# Notebook: a nanobody against a PhnB-like domain-containing protein

The target is a PhnB-like domain-containing protein from Cellulosimicrobium, and the binder is a nanobody; residues are numbered sequentially along each chain shown.

Target sequence: MTVQLSPYLTFGGNAREAIEFYGAVFGAEPDVDTYASVGPVDDPSQADQVMHSQVDVPGVGAVMASDVPPGMPVSVNPSIALSGGPDESERLHEWFAALSDGGTNAMPIETAPWGDEFGMVTDRFGVVWMVNVAGSAPAS

Starting nanobody, the first parent sequence: EVQLVESGGGLVQAGGSLGLSCSASGLDFGMRAMGWYRQAPGKQREFVARIIFIGSIAYADTVKGRFTISRDNAKNTVYLQMNSLKPEDTAVYYCSSLDLAGEEYWGQGTLVTVSS

The predicted pose of the binder on its target:
């Protein structure tokens, strides 16, 4: 029995595109429930919108996403951090590059003054990601 | 004005434990590394431990498994819990801060003496 903490991202109509993008980034199949799948939908354009979706990344966690109902405001999504040791360096760099595709780089992934590699990017859906690869050597 | 103030140093017997703290003022704990270094008499200052703003932690090999760095952002304080202390851990311990621009700040240090 384990408590889970998962980022839950909200969008104004493009959550399917977002969760499919994250699935491609992390190499995992998204699970998507539309509003039509859970009941009657008055507006046909809402039928295919995402009531709930998620990507489960083995050994890491889950990212979740939905489209807010019509008339509700879309809130600012949180920043998400991915961190790992030197043995995860290749995977973290690959994920950073994939997250950066179509996005805006605030800071390319490079060695920070304290010896870790650190980067930060806003992806094409406006979600901020931070990636850190722990350094193997102490700073002197 | 940035100030880092260490406390908790003292005399302890080998095998014992000691907790250090570093209170920071005049800087936000944002995108930076907070750390501990030490300097024994006649030696160069050496790295002990580092914690960065997203929680990544590093230790010197000589202290790994014995020392634990942590932080309390609400108190603007960084801690170093030192267990299983050895005489070679005797040093002045310095708190440090290093931001993404490379700006570096140091405390005045606190003396830890480990007797055999």
């Amino acid at each position: 029995m384990t408590v889970q903490l998962s980022p839950y991202l909200t969008f104004g109509g493009n959550a399917r595109e977002a969760i499919e993008f994250y699935g491609a980034v992390f190499g995992a199949e998204p699970d998507v429930d539309t509003y039509a799948s859970v009941g009657p939908v008055d507006d046909p354009s809402q039928a295919d919108q995402v009531m709930h979706s998620q990507v489960d990344v083995p050994g890491v966690g889950a990212v979740m996403a939905s489209d807010v109902p019509p008339g509700m405001p879309v809130s600012v999504n949180p920043s998400i951090a991915l961190s790992g040791g030197p043995d995860e360096s290749e995977r973290l760099h690959e994920w950073f590059a994939a997250l950066s595709d179509g996005g805006t780089n605030a800071m390319p992934i490079e060695t920070a003054p304290w010896g870790d590699e650190f980067g930060m990017v806003t992806d094409r859906f406006g979600v901020v990601w931070m990636v850190n690869v722990a350094g193997s050597a102490p700073a002197s | 004005e940035v100030q880092l103030v260490e406390s908790g140093g003292g005399l302890v017997q080998a095998g014992g434990s000691l907790g250090l703290s570093c209170s920071a003022s005049g800087l936000d704990f944002g995108m930076r590394a907070m750390g501990w270094y030490r300097q024994a008499p006649g030696k160069q200052r050496e790295f002990v431990a580092r914690i960065i703003f997203i929680g990544s932690i590093a230790y010197a090999d000589t202290v790994k498994g014995r020392f634990t760095i942590s932080r309390d952002n609400a108190k603007n304080t960084v801690y170093l819990q030192m267990n299983s202390l050895k005489p070679e851990d005797t040093a002045v311990y310095y708190c440090s801060s290093l931001d993404l621009a490379g700006e570096e700040y140091w405390g005045q240090g606190t003396l830890v003496t480990v007797s055999s």

Every structure and every outcome below was computed, not measured, so each statement about binding is a prediction.

## The tip of CDR2

The first mutant carried leucine in place of Phe53, in CDR2. It underperformed the parent sequence in silico, by a plain margin, and was not carried forward. Neither sequence gave a binding arrangement the model could settle on, so there were no dependable contacts to compare. Leucine keeps position 53 hydrophobic but removes the aromatic ring, and that loss may have mattered. The contacts themselves cannot show it.

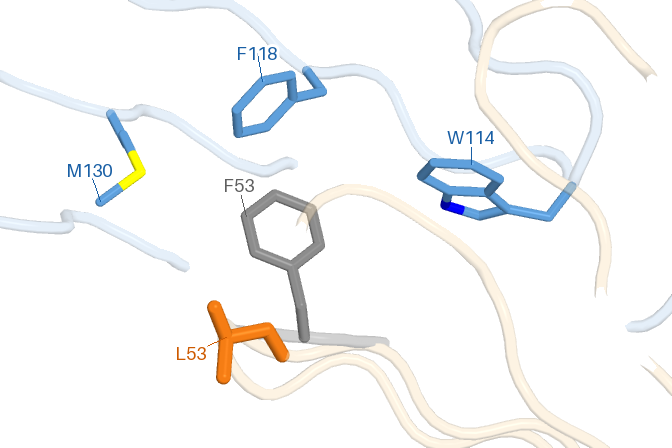
Close-up of leucine in place of Phe53, old side chain gray and new one orange, with target residues Trp114, Phe118 and Met130 in blue. Only one of the repeated predictions is pictured each time, with dashes for its possible hydrogen bonds; a bond that most other predictions lack is treated as absent in the text.

The second mutant carried asparagine in place of Ile52, one residue earlier in CDR2. It ranked far higher than the parent sequence and became the new parent. With Ile52 the model had found no reliable arrangement; with Asn52 it did. The new side chain lay against the target's Trp114 and hydrogen-bonded to the target's Asp116 and Asn132. Isoleucine cannot form side-chain hydrogen bonds, whereas asparagine can, which probably suits this polar pair beside a tryptophan. As the only mutation made, it can be given the credit.

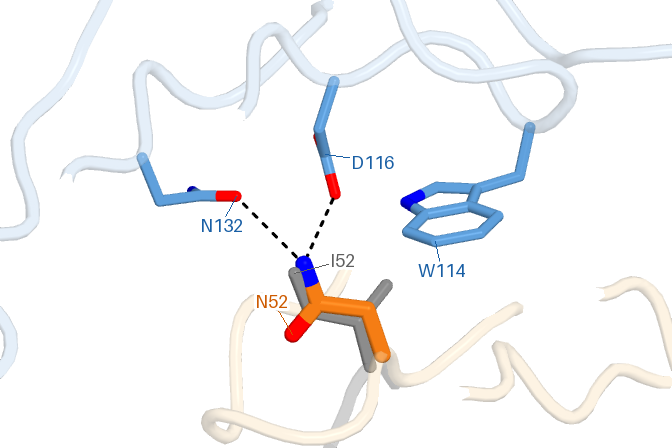
Close-up of asparagine in place of Ile52, with target residues Trp114, Asp116 and Asn132.

The next mutant combined lysine in place of Asn52 with proline in place of Ile54. Predicted affinity decreased sharply, and the parent sequence stayed as it was. In the parent, Asn52 made the contacts just described, while Ile54 rested against the target's Asn132. In the double mutant the model lost its defined interface. Lysine might have been expected to favor the acidic Asp116, but it is longer than asparagine and charged, and proline restricts the backbone. Either change could have done the damage, and the pair does not separate them.

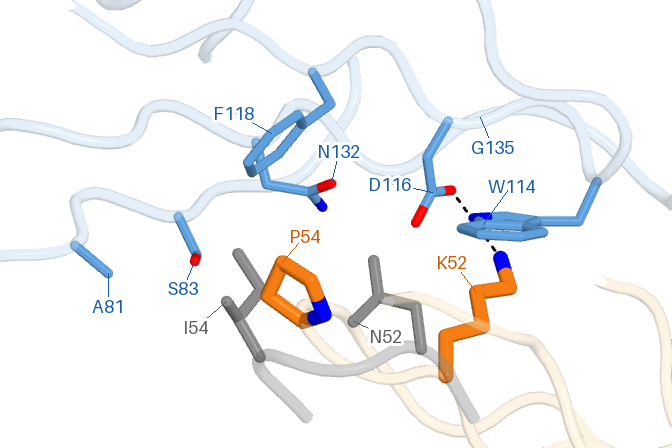
Close-up of lysine in place of Asn52 and proline in place of Ile54, with target residues including Trp114, Asp116, Phe118 and Asn132.

## Where CDR2 and CDR3 meet Trp114

This mutant had glutamine in place of Phe53 and serine in place of Leu98, the latter in CDR3. The modelled interface deteriorated badly, and neither mutation was kept. Phe53 had been in contact with the target's Trp114 and Phe118, and Leu98 with its Pro113 and Trp114. Both replacements put a polar side chain where a hydrophobic one had met hydrophobic target residues, a likely reason for the loss of a dependable pose. How much each contributed is unknown.

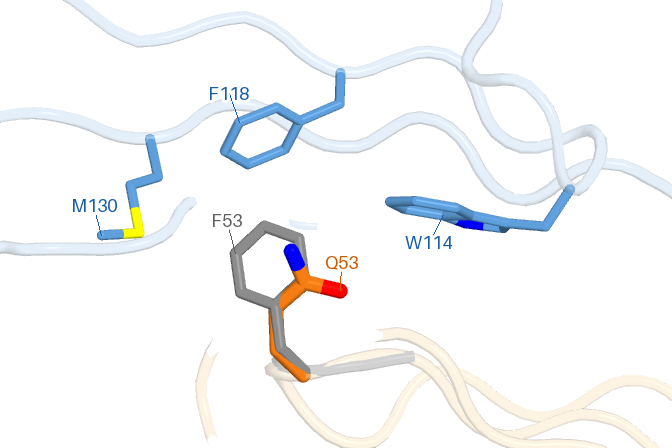
Close-up of glutamine in place of Phe53, the variant laid onto the earlier design's pose, with target residues Trp114, Phe118 and Met130.

Another CDR2 pair followed: lysine in place of Arg50 and leucine in place of Ser56. The mutant ranked far lower than the parent sequence, which was retained. Arg50 had done several jobs at once. Its side chain hydrogen-bonded to the backbone of the target's Trp114, lay against that residue, and formed a salt bridge with Asp116. Ser56 made only marginal contact with Asp116, Asn132 and Ala134. Lysine preserves the positive charge, so loss of charge cannot be the explanation. Arginine's larger, flatter end group may be better suited to the combined role, but the larger, hydrophobic leucine at 56 could equally be to blame.

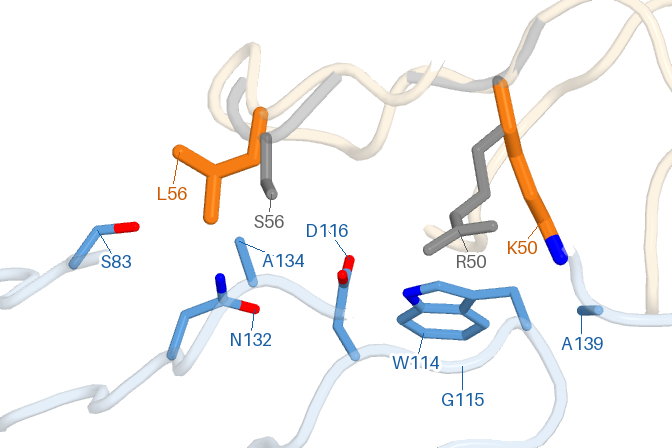
Close-up of lysine in place of Arg50 and leucine in place of Ser56, the variant laid onto the earlier design's pose, with target residues including Trp114, Asp116 and Asn132.

Next came a single CDR3 mutation, serine in place of Leu100. In silico it fell far short of the parent sequence and was dropped. Leu100 had sat among the target's Met107, Trp114 and Phe118, and with serine the model no longer produced a trustworthy pose. Serine is small and polar, so it probably offers too little hydrophobic surface to this group. Here the effect belongs to position 100 alone.

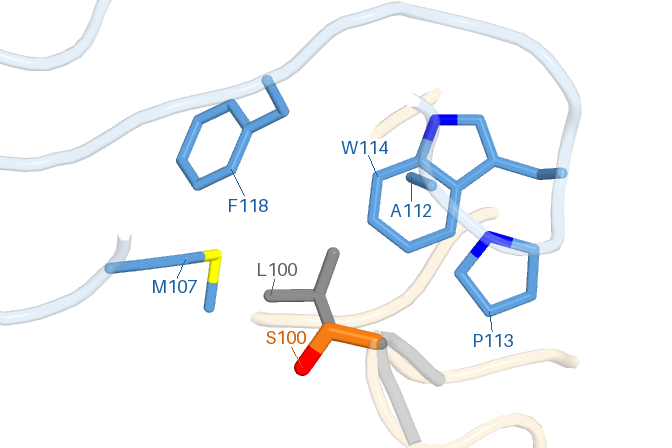
Close-up of serine in place of Leu100, with target residues Met107, Ala112, Pro113, Trp114 and Phe118.

Asparagine was then placed at two positions together, in place of Arg50 and in place of Leu100. Predicted affinity again dropped by a large margin, leaving the parent sequence unchanged. At position 50, asparagine cannot supply the charge for the salt bridge with the target's Asp116. At position 100, it sets a polar group against Met107, Trp114 and Phe118. Both changes look unfavorable on chemical grounds, and the result does not divide the loss between them.

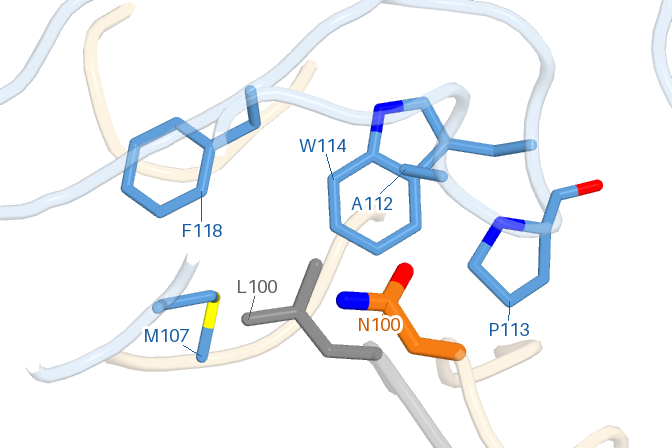
Close-up of asparagine in place of Leu100, the variant laid onto the earlier design's pose, with target residues including Met107, Trp114 and Phe118.

The following mutant had glutamine in place of Phe53 and valine in place of Ile54. It ranked far below the parent sequence and was set aside. Phe53 had met the target's Trp114 and Phe118, while Ile54 had touched Asn132; no reliable arrangement remained for either replacement. Glutamine is polar and lacks an aromatic ring, a plausible cause. Valine is only slightly smaller than isoleucine, but its share cannot be excluded.

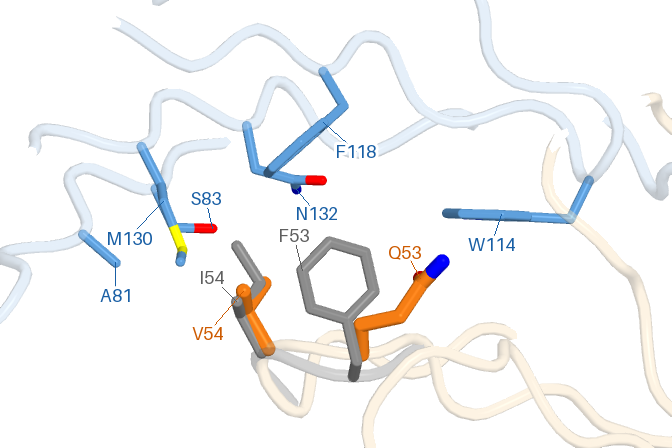
Close-up of glutamine in place of Phe53 and valine in place of Ile54, the variant laid onto the earlier design's pose, with target residues including Trp114, Phe118 and Asn132.

In the next mutant, methionine stood in place of Asp99 in CDR3. The modelled interface deteriorated severely, and the parent sequence was kept. This is hard to read from the contacts, because Asp99 had made only slight contact with the target's Pro113 and Trp114. The mutation swaps a charged side chain for a hydrophobic one, yet the contacts do not explain why so much was lost.

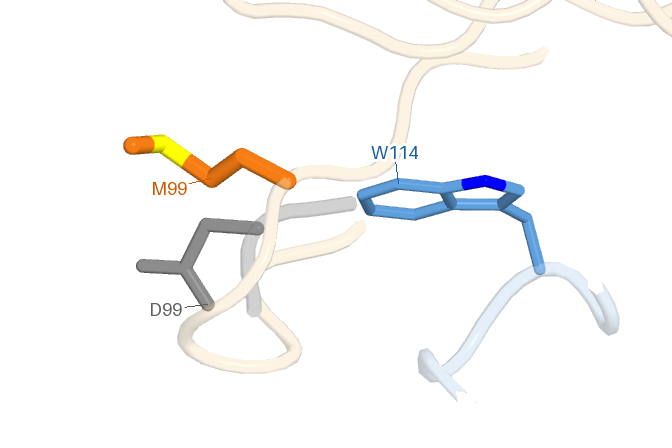
Close-up of methionine in place of Asp99, with target residue Trp114.

## The far end of CDR2 and its CDR3 neighbors

Two small residues were enlarged together: valine in place of Ala58, at the far end of CDR2, and alanine in place of Gly102, in CDR3. The double mutant outperformed the parent sequence in silico by a clear margin and replaced it. Ala58 had made slight contact with the target's Gly135, whereas Val58 settled against Ala137. Gly102 had only grazed Pro113, and Ala102 made fuller contact with it. Each mutation added a little hydrophobic surface beside a hydrophobic target residue, which fits the gain, though the two were not tested apart.

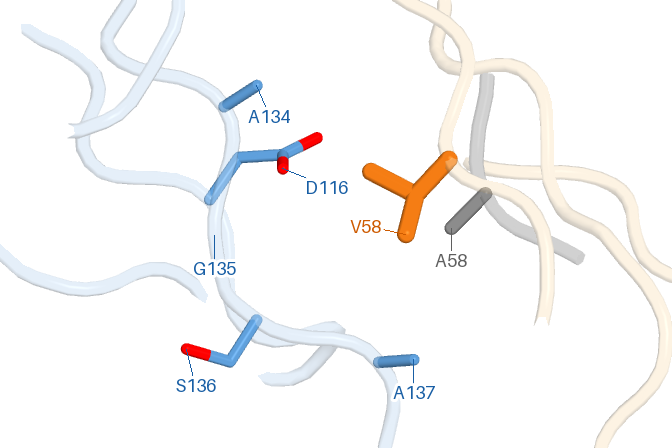
Close-up of valine in place of Ala58, with target residues Asp116, Ala134, Gly135, Ser136 and Ala137.

From this new parent, a mutant took isoleucine in place of Val58 and glutamate in place of Asp99. Its predicted affinity was far lower, so neither mutation was carried forward. Val58 had been in contact with the target's Ala137, and Asp99 had stayed at the margin of Pro113 and Trp114. Both mutations are conservative: isoleucine remains hydrophobic, and glutamate keeps the negative charge. Each is, however, one carbon larger. Extra size may have been poorly tolerated at one position or both, but the contacts do not say which.

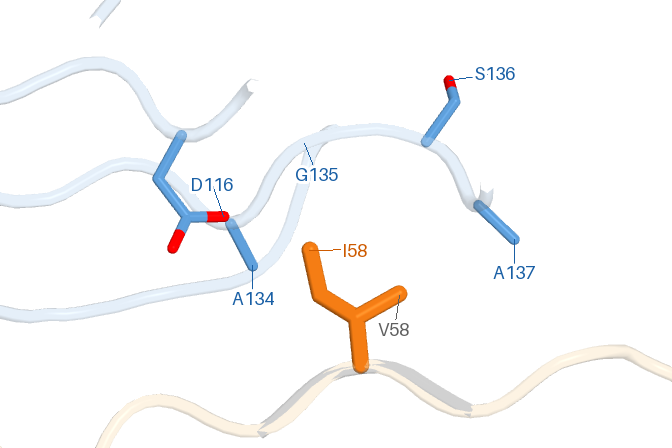
Close-up of isoleucine in place of Val58, the variant laid onto the earlier design's pose, with target residues including Gly135, Ser136 and Ala137.

Position 58 was then changed alone, to asparagine in place of Val58. This mutant ranked lower than the parent sequence, a plain loss but not a collapse, and the valine stayed. The model still gave a defined interface. Asn58 exchanged the hydrophobic contact with the target's Ala137 for a side-chain hydrogen bond to the backbone of Gly135. The new bond apparently did not repay the lost hydrophobic contact.

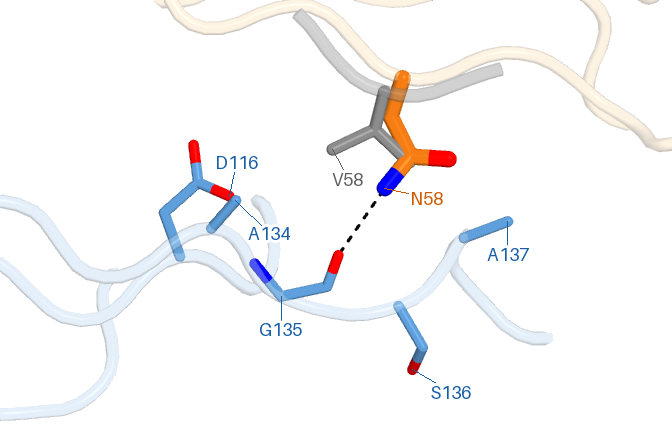
Close-up of asparagine in place of Val58, with target residues Asp116, Ala134, Gly135, Ser136 and Ala137.

## CDR1, CDR2 and CDR3 around the aromatic residues

CDR1 entered with tyrosine in place of Ala33, paired with phenylalanine in place of Leu100. The mutant ranked far lower, and the parent sequence stood. Ala33 had lain against the target's Trp114, while Leu100 touched Met107 and Trp114. Tyrosine is much bulkier than alanine, so crowding near Trp114 is possible. Phenylalanine keeps position 100 hydrophobic but also adds size, and this pair alone cannot assign the loss.

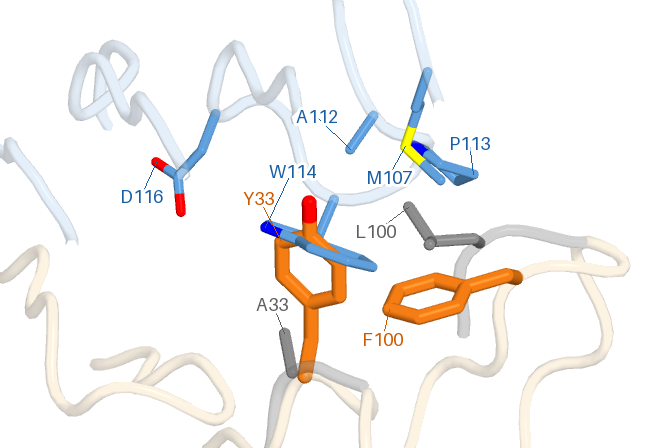
Close-up of tyrosine in place of Ala33 and phenylalanine in place of Leu100, the variant laid onto the earlier design's pose, with target residues including Met107, Trp114 and Asp116.

The next mutant carried isoleucine in place of Met31, in CDR1, and tryptophan in place of Phe53. It was much weaker than the parent sequence by prediction and was not adopted. Met31 had no steady contact with the target, but Phe53 met Trp114 and Phe118. Tryptophan is aromatic too, so aromaticity alone was not enough to preserve the pose; its greater size may have been a problem. A contribution from position 31 remains possible.

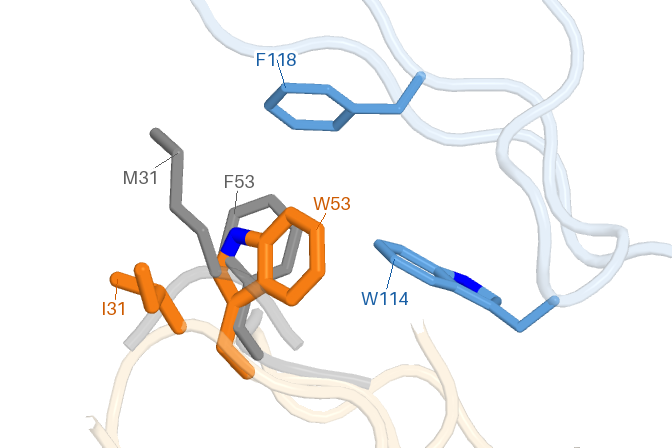
Close-up of isoleucine in place of Met31 and tryptophan in place of Phe53, the variant laid onto the earlier design's pose, with target residues Trp114 and Phe118.

Phenylalanine in place of Leu100 was modelled again, this time with leucine in place of Ile54. The modelled interface improved clearly, and this double mutant became the parent sequence. Leu54 kept the contacts Ile54 had made with the target's Phe118 and Asn132 and added Ala81. Phe100 kept Met107 and Trp114 and gained Ala112 and Phe118. The broader hydrophobic contact probably helped, although the two contributions cannot be separated. The result also shows that Phe100 can be accommodated when position 33 remains alanine.

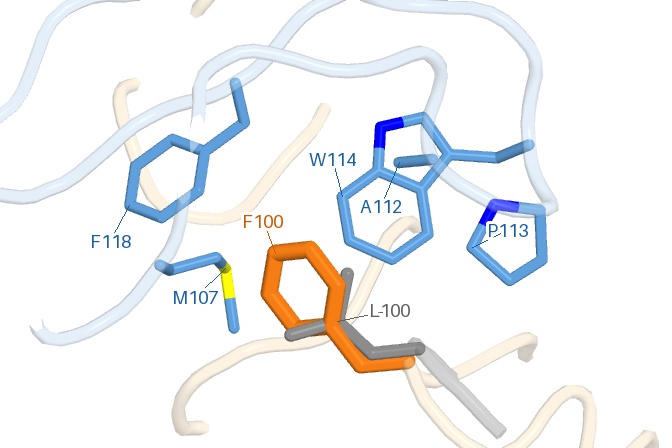
Close-up of phenylalanine in place of Leu100, with target residues Met107, Ala112, Pro113, Trp114 and Phe118.

Two CDR3 mutations came next: isoleucine in place of Leu98 and methionine in place of Phe100. Together they underperformed the parent sequence by a plain margin, so Leu98 and Phe100 were retained. Ile98 touched the same target residues as Leu98 had, Pro113 and Trp114. Met100 held on to Met107 and Trp114 but lost Ala112 and Phe118, and the unchanged Leu54 lost its contact with Ala81. The narrower hydrophobic contact fits the lower rank, though a subtler effect of Ile98 cannot be ruled out.

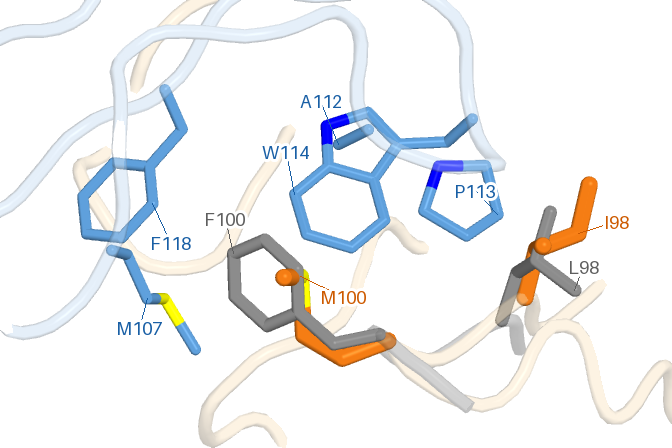
Close-up of isoleucine in place of Leu98 and methionine in place of Phe100, with target residues including Met107, Ala112, Trp114 and Phe118.

## The complete interface

The best design overall was the parent sequence that entered that last comparison. It differs from the start by Asn52, Leu54, Val58, Phe100 and Ala102, and its predicted affinity is far higher. Confidence in its modelled interface is only moderate.

Final nanobody sequence: EVQLVESGGGLVQAGGSLGLSCSASGLDFGMRAMGWYRQAPGKQREFVARINFLGSIVYADTVKGRFTISRDNAKNTVYLQMNSLKPEDTAVYYCSSLDFAAEEYWGQGTLVTVSS

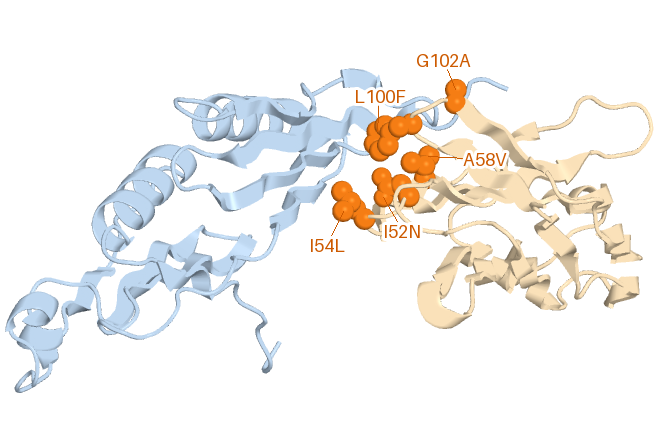
The whole final complex, target pale blue and nanobody pale orange, with the side chains that differ from the start shown as orange spheres.

## What this target wants from a binder

The predictions favor a mainly hydrophobic surface built around the target's Trp114, with a few well-placed polar groups.

In CDR2, position 52 favors asparagine, which can reach Trp114, Asp116 and Asn132. Arg50 appears valuable for its links to Trp114 and Asp116, though both of its replacements were modelled alongside other mutations. Phenylalanine is the best-supported choice at 53: leucine, glutamine and tryptophan all accompanied lower ranks, but only leucine was tried alone, and before any reliable pose existed. Leucine suits 54 in the final design, and valine suits 58, where asparagine alone ranked lower.

In CDR3, position 100 wants a large hydrophobic side chain, with phenylalanine favored in the final setting. Serine there was severely unfavorable by itself. Leucine at 98 and alanine at 102 fit beside Pro113, with less certainty because neither was isolated. Asp99 is best left alone, even though its contacts do not explain why.

The predictions advise against polar side chains facing Met107, Trp114 and Phe118, and they urge caution with added bulk at positions 33, 53 and 58, where the evidence comes from paired mutations.